Mutating an antibody Fv against a Caldivirga winged helix protein

The target was the ArnR1-like winged helix-turn-helix domain-containing protein from Caldivirga.

Target sequence: MVRRRSRVEIIMEILEYLSEGCSKPTKMSMALNLAYDRLDQMLQQLRGNGLVTYDGDSFCITHKGLELLREYQRFRRLAKSLGIDL

Starting Fv, numbered sequentially along each chain: VH: EVQLVESGAEVKKPGSSVKVSCKASGDIFDIYTDSWVRQAPGQGLEWMGGIFPYIDKTNYAQKFQGRVTITADESTSTAYMELSSLRSEDTAVYYCARMYRPINREELDKPKKDVWGQGTTVTVSS VL: QSALTQPASVSGSLGQSVTISCTGSSSDIDFYSTFSWYQQHPGKAPNLMIYDTKRQSGVSNRFSGSKSGNTASLTISGLQAEDEADYYCSSLYGRRTIVFGGGTKLTVL

Predicted complex (target, then binder):
Amino acid sequence: MVRRRSRVEIIMEILEYLSEGCSKPTKMSMALNLAYDRLDQMLQQLRGNGLVTYDGDSFCITHKGLELLREYQRFRRLAKSLGIDL
Amino acid sequence: EVQLVESGAEVKKPGSSVKVSCKASGDIFDIYTDSWVRQAPGQGLEWMGGIFPYIDKTNYAQKFQGRVTITADESTSTAYMELSSLRSEDTAVYYCARMYRPINREELDKPKKDVWGQGTTVTVSS
Amino acid sequence: QSALTQPASVSGSLGQSVTISCTGSSSDIDFYSTFSWYQQHPGKAPNLMIYDTKRQSGVSNRFSGSKSGNTASLTISGLQAEDEADYYCSSLYGRRTIVFGGGTKLTVL
Repeated sequence: MVRRRSRVEIIMEILEYLSEGCSKPTKMSMALNLAYDRLDQMLQQLRGNGLVTYDGDSFCITHKGLELLREYQRFRRLAKSLGIDL
Repeated sequence: EVQLVESGAEVKKPGSSVKVSCKASGDIFDIYTDSWVRQAPGQGLEWMGGIFPYIDKTNYAQKFQGRVTITADESTSTAYMELSSLRSEDTAVYYCARMYRPINREELDKPKKDVWGQGTTVTVSS
Repeated sequence: QSALTQPASVSGSLGQSVTISCTGSSSDIDFYSTFSWYQQHPGKAPNLMIYDTKRQSGVSNRFSGSKSGNTASLTISGLQAEDEADYYCSSLYGRRTIVFGGGTKLTVL
């Protein structure tokens, strides 16, 4: 059975995708392989936490979202270098 | 103020490799892309690749894929570009540059500054 | 493959205006398809003049940038001798690739 992505993994995929440019939810749903309703719920949560913004057309990452993504990736790199699988 | 200082000029033989360093004073891992751009004599600017530190990704122009490796050492604030299998047409000035990349619409309205190194001349001759 | 197309050269007389165009041929220019304009004098590193349509700090107000669709324009008014240089546009290709136009040599007559 193929493992489902954890909520944290999906959040970080959303942030990474938006770190490469703002995007519309329909494009994101297709690119991230997420049902639109689930993606929208997660985007609204991320927006409420100040990790993304919405400009009336597209979602964009914030500086806070970028910093969270950077810390996540730094943690994963460190864990890997120490032989800890996540 | 951010300044980028590159390593000195190099003369290389065909088939060898060159590794150019780029040391930053100040914060080099903010919202910028650390890029490498070259310019052959009398020719235009050519983007070779760059590091996108917030997403821990390096990307290369197709022309250089397989021959170029770009790395960074955060502890010394230094980036490196290594180009292998050198040919005479690789003779050029090699620049490192912090090229600003906006993350949202709000940043498009702010004045931005790129920072460029002084350039490193690499000459490839037999 | 997508490319940025600039004229190879343009010329203008002292005090006049010139416009340099830069056209992307592909939808691969991303959502923020921000066009940048660089000025390069001989022997010097390129200098960022315009980011998207915004003049950078220290750049004369004689330089202005605009864009429409996949075309950006750099306009230099009140031409002066020191404006004689090479001008490059730049933009994103895809989400992580930067491209430069071929460059335009500006001659001030």

Nothing was measured in the lab; all structures and effects on binding were predicted by a model.

Step 1. Heavy R105Q replaced a CDR-H3 arginine that lay against target D55 and formed a salt bridge with it. The model suggested that the mutation had little effect on recognition of the target. The glutamine made no lasting contact, so that bridge was probably dispensable. The starting design remained the parent sequence.

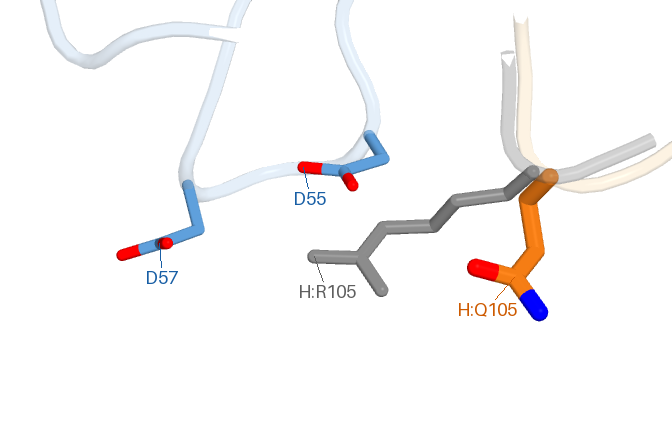
Heavy R105Q near target D55 and D57, with the old side chain gray, the new one orange and target residues blue. These views use one predicted model apiece and draw its polar contacts as dashes; a bond that most other predictions lack is treated as absent in the text.

Step 2. Heavy R105G/light R95P removed the same arginine and one in CDR-L3. Light R95 had rested on target Y17, E20 and G21, hydrogen bonding to the Y17 and G21 backbone and pairing with the E20 charge. Basically, the mutations pushed predicted binding downward, and were dropped. No reliable pose emerged. Given step 1, suspicion fell on proline, which cannot donate hydrogen bonds, though glycine may also have loosened CDR-H3.

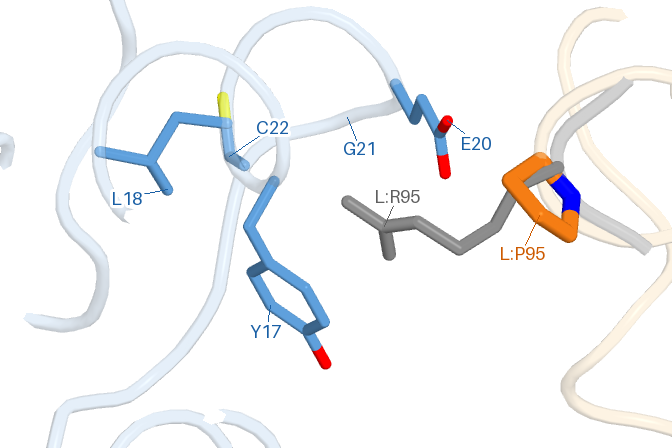
Light R95P overlaid on the parent pose, near target Y17, E20 and G21.

Step 3. Heavy I31F enlarged a CDR-H1 residue that only grazed target L66. It left the modelled hold on the target about as it was in the parent sequence, and was not kept. Phenylalanine settled against target H63 and L66, and heavy I103 reached target I61, but the extra packing apparently added little.

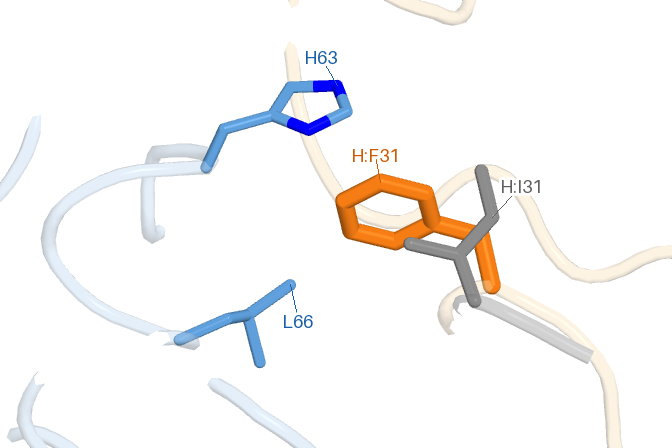
Heavy I31F beside target H63 and L66.

Step 4. Consider heavy F29L/Y54D: F29 had no regular target partner, while Y54 in CDR-H2 leaned on target L66 and R70. Relative to the parent sequence, predicted affinity was lowered, and the pair was discarded. The binder could not be placed with confidence. A short, charged aspartate would plausibly cover leucine poorly, but F29L may have contributed.

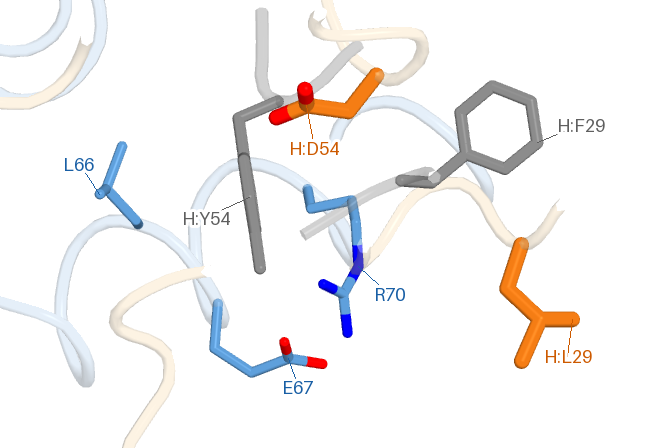
Heavy F29L/Y54D with target L66, E67 and R70.

Step 5. Heavy F29S/light F31S exchanged two phenylalanines, of which only the light one, in CDR-L1, had a steady contact, with target C22. The model flagged a possible no-op for affinity, and the parent sequence stayed. Neither serine engaged the target, suggesting that the C22 contact mattered little.

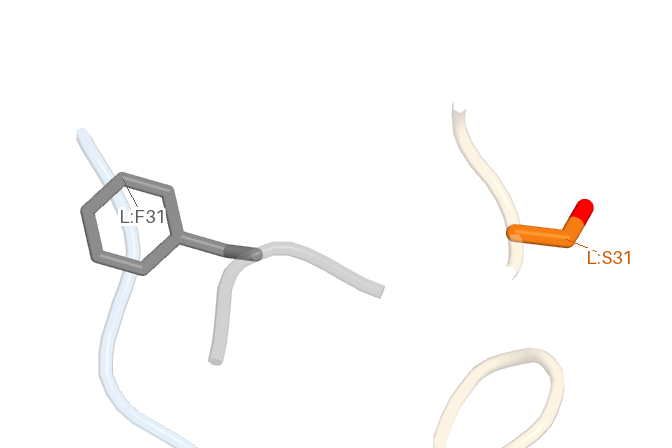
Light F31S, with the old binder overlaid on the new pose and no target residue near enough to draw.

Step 6. Heavy I31L/light Y32F altered residues that brushed target L66 and C22, respectively. Following these mutations, the complex was predicted to be about equally stable, so neither was retained. Heavy L31 met target H63, and light F32 met target G21 and C22. Heavy I103 also picked up target I61, and light F31 target S58. Again, added contacts seemed insufficient by themselves.

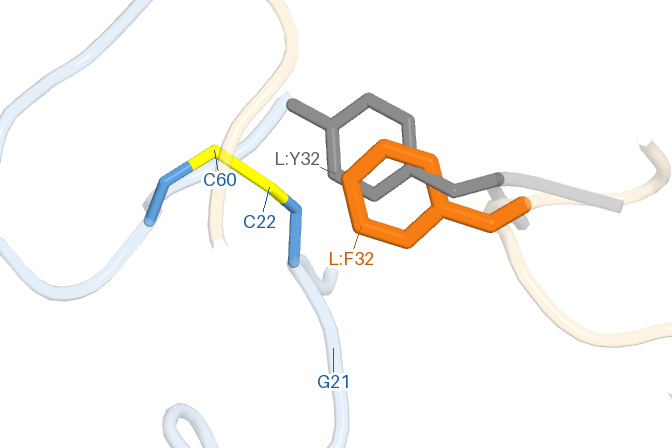
Light Y32F near target G21, C22 and C60.

Step 7. Heavy I103L/N104S changed CDR-H3 where I103 sat against target T62, H63 and L66, and N104 against target C60. The model suggested that the pair greatly enhanced recognition, and this became the parent sequence. L103 kept H63 and L66, while S104 only skimmed target C22 and C60. In CDR-H2, heavy F52 gained target L66, and heavy I55 gained target L69 and R70. Reshaping one loop perhaps let another seat more closely on the helix, though neither mutation could be credited alone.

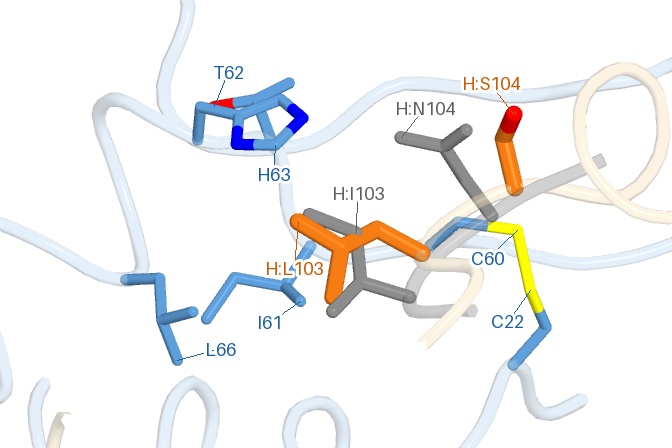
Heavy I103L/N104S with target C22, C60, T62, H63 and L66.

Step 8. Heavy Y54H/L103F changed two residues sharing target L66. Y54 also touched target E67 and R70, with a backbone hydrogen bond to the latter, and L103 touched target H63. Basically, the pair pushed computed binding sharply downward and was rejected. With no trustworthy pose, the reason was a guess: histidine may have covered too little of the helix, or phenylalanine crowded it.

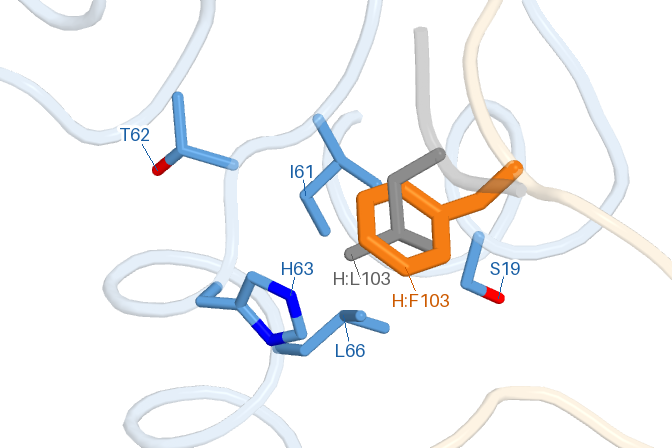
Heavy L103F near target S19, T62, H63 and L66.

Step 9. Heavy F52L/S104V replaced the ring on target L66 and the serine skimming target C22 and C60. The predicted hold was left much as it was, and the parent sequence stood. L52 lost contact, V104 lay against target T62, and heavy I31 reached target H63. These changes may have cancelled, or each may have been minor.

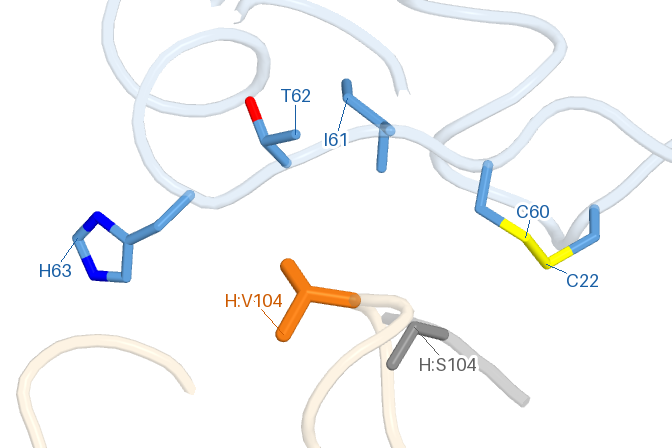
Heavy S104V near target C22, C60 and T62.

Step 10. Consider heavy E107F/light R95I. Heavy E107 had hydrogen bonded to target H63, while light R95 lay on target Y17, E20 and G21 and bonded to the backbone of Y17, G21 and C22. Relative to the parent sequence, expected affinity was greatly lowered, and both were dropped. No dependable pose was found. Both new side chains lacked hydrogen-bonding groups, a likely cost at these polar sites.

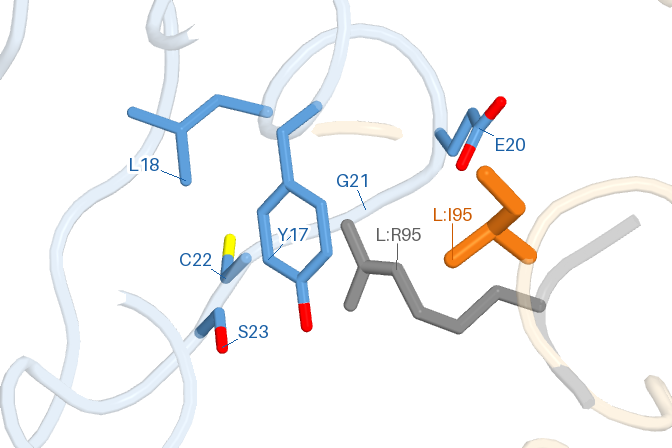
Light R95I overlaid on the parent pose, near target Y17, E20, G21 and C22.

Step 11. Heavy M99K put a charge at a CDR-H3 position with no persistent target contact. The model flagged a possible affinity gain, and the mutation joined the parent sequence. Lysine made no steady contact either. Elsewhere, heavy I31 gained target H63 and light D30 lost a salt bridge to target K27. These contacts did not explain the gain; loop shape or overall charge might have been involved.

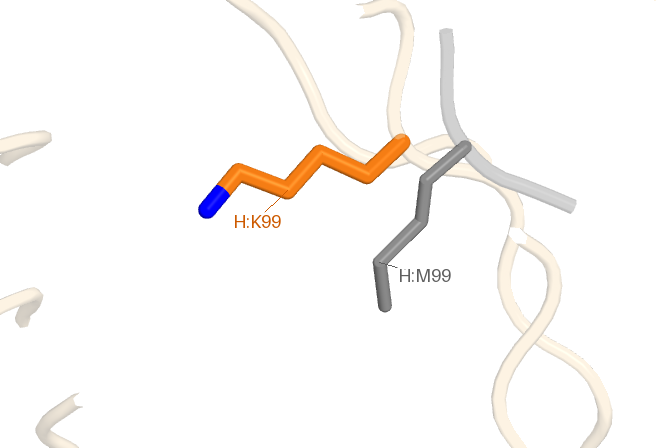
Heavy M99K, with no target residue near enough to draw.

Step 12. Heavy Y54Q/I55W altered neighbours on the target helix: Y54 now spanned target H63, L66, E67 and R70, and I55 covered target L69 and R70. Following the mutations, the modelled complex was far less stable, and they were discarded. The pose was uncertain. Losing the tyrosine ring, forcing in a bulky tryptophan, or both could have spoiled the fit.

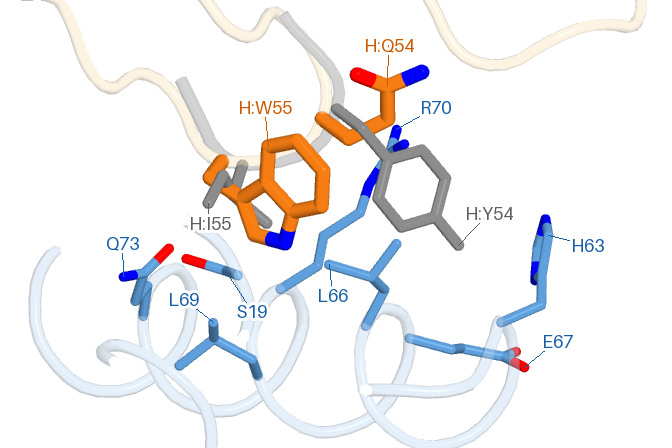
Heavy Y54Q/I55W overlaid on the parent pose, with target L66, E67, L69 and R70.

Step 13. Heavy F52Y/I55Y placed tyrosines where F52 had touched target L66, and I55 target L69 and R70. The model suggested that this severely hindered recognition, so the parent sequence stayed. Y52 only grazed target S19 and L66, while Y55 hydrogen bonded to S19 and lay on target R70 and Q73. The binder shifted, and target E20 lost its packing with heavy K57 and its bridge to light R95. The larger side chains probably did not fit the earlier arrangement.

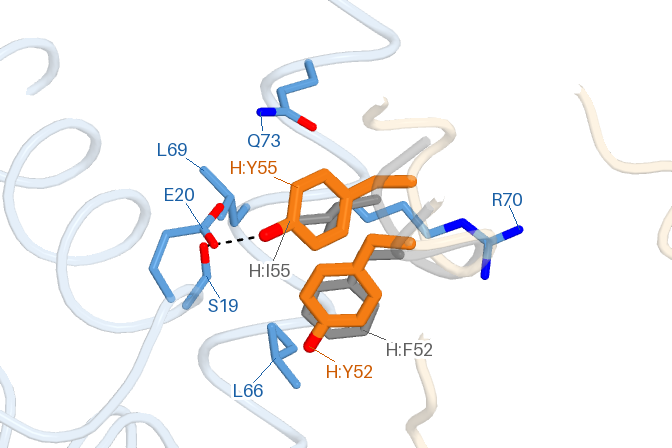
Heavy F52Y/I55Y with target S19, L66, R70 and Q73.

Step 14. Heavy R101I/light R96N removed two arginines, the heavy one hydrogen bonded to the target S19 backbone and the light one salt bridged to target E20. Basically, predicted binding went downward, and the pair was not kept. I101 had no stable contact and N96 scarcely reached E20. Either lost polar interaction could have been responsible.

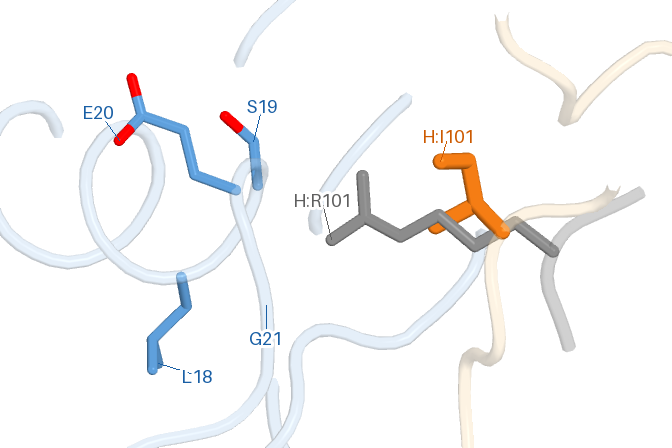
Heavy R101I near target L18, S19, E20 and G21.

Step 15. Heavy E106D/light R95I shortened a CDR-H3 acid with no steady target contact and replaced the arginine holding target Y17, E20 and G21. This left the computed hold far looser than in the parent sequence, which was retained. D106 stayed unengaged, I95 barely reached Y17 and E20, and heavy K57 moved from target E20 to E16. As in step 10, losing the arginine's polar bonds seemed the likeliest cause.

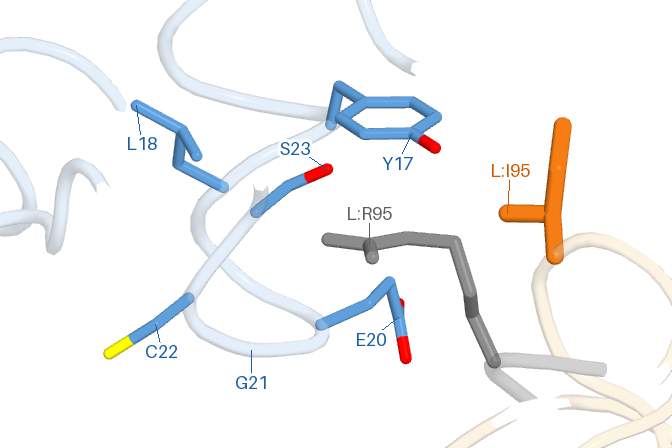
Light R95I beside target Y17, E20 and G21.

Step 16. Consider heavy F52Y/Y54W, which enlarged the ring on target L66 and the ring spanning target H63, L66, E67 and R70. Relative to the parent sequence, predicted affinity was much lowered, and the pair was rejected. W54 kept all but H63, Y52 left L66 and merely brushed target S19, and heavy R105 gained a bridge to target D57. F52Y, shared with step 13, was a suspect but was never tested alone.

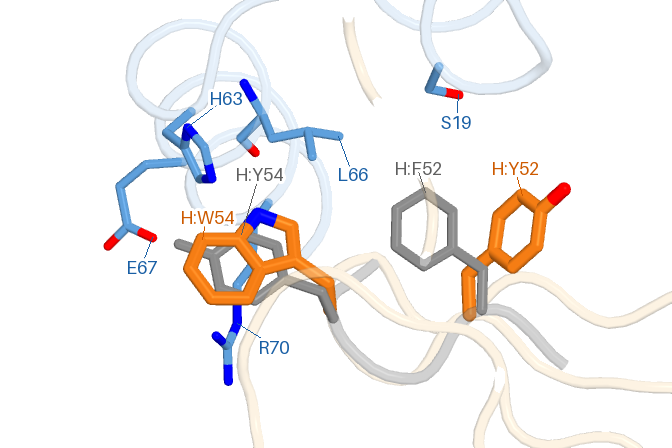
Heavy F52Y/Y54W with target S19, H63, L66, E67 and R70.

Step 17. Heavy I31L/R101K made conservative swaps where I31 rested on target H63 and L66, and R101 bonded to the target S19 backbone. Following them, the complex was predicted to be more stable, and both were carried forward. The new residues kept those contacts, while salt bridges appeared from heavy D56 to target R77 and from heavy R105 to target D57. A subtle adjustment of fit may have helped. I31L had appeared in a neutral pair in step 6, but on another background, so the credit stayed unassigned.

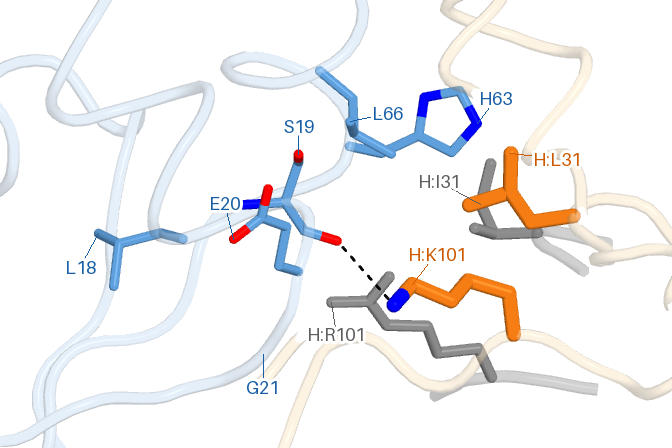
Heavy I31L/R101K with target S19, H63 and L66.

Step 18. Light R95W changed only the arginine that bonded to the target Y17 and G21 backbone and paired with target E20. The model suggested that it hindered recognition, and it was dropped. Tryptophan still covered Y17 and E20 but made none of those bonds, and light R96 lost its own E20 bridge. Packing apparently could not replace the polar interactions.

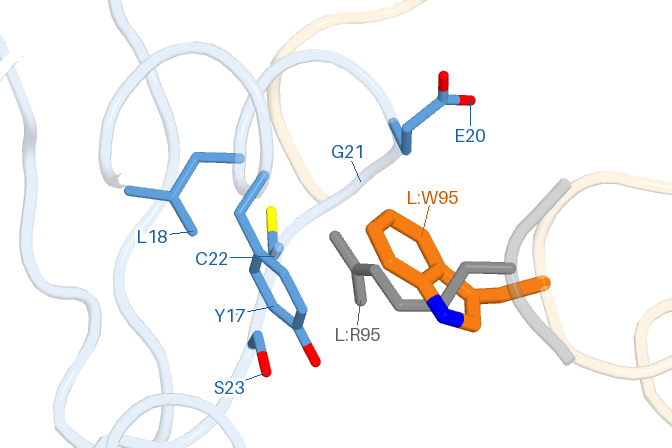
Light R95W beside target Y17, E20 and G21.

The best design came from step 17, carried heavy I31L/M99K/R101K/I103L/N104S, and was predicted to bind far better than the start, with a confidently modelled interface.

Final sequence: VH: EVQLVESGAEVKKPGSSVKVSCKASGDIFDLYTDSWVRQAPGQGLEWMGGIFPYIDKTNYAQKFQGRVTITADESTSTAYMELSSLRSEDTAVYYCARKYKPLSREELDKPKKDVWGQGTTVTVSS VL: QSALTQPASVSGSLGQSVTISCTGSSSDIDFYSTFSWYQQHPGKAPNLMIYDTKRQSGVSNRFSGSKSGNTASLTISGLQAEDEADYYCSSLYGRRTIVFGGGTKLTVL

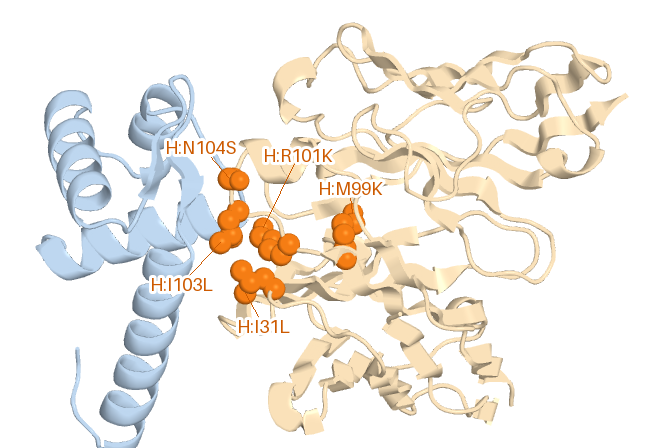
The whole final complex, with the target pale blue, the binder pale orange and side chains that differ from the start as orange spheres.

The predictions favored a binder that served two target patches. The helical face from target H63 to R70, centred on L66, suited closely sized hydrophobic and aromatic side chains: leucine at heavy 31 and 103, with heavy F52, Y54 and I55. The patch from target E16 to G21 suited positively charged hydrogen-bond donors, above all light R95, supported by light R96, heavy K57 and heavy K101. Around these, heavy D56 and framework E74 paired with target R77 and R70, respectively, and lysine at heavy 99 was favored without any steady contact. Heavy R105 and light F31 looked more replaceable.

The predictions argued against replacing light R95 with uncharged residues, changing heavy Y54, or enlarging heavy 52, 55 or 103, although those heavy-chain warnings all came from paired mutations. They favored modest reshaping that preserved both patches over extra bulk.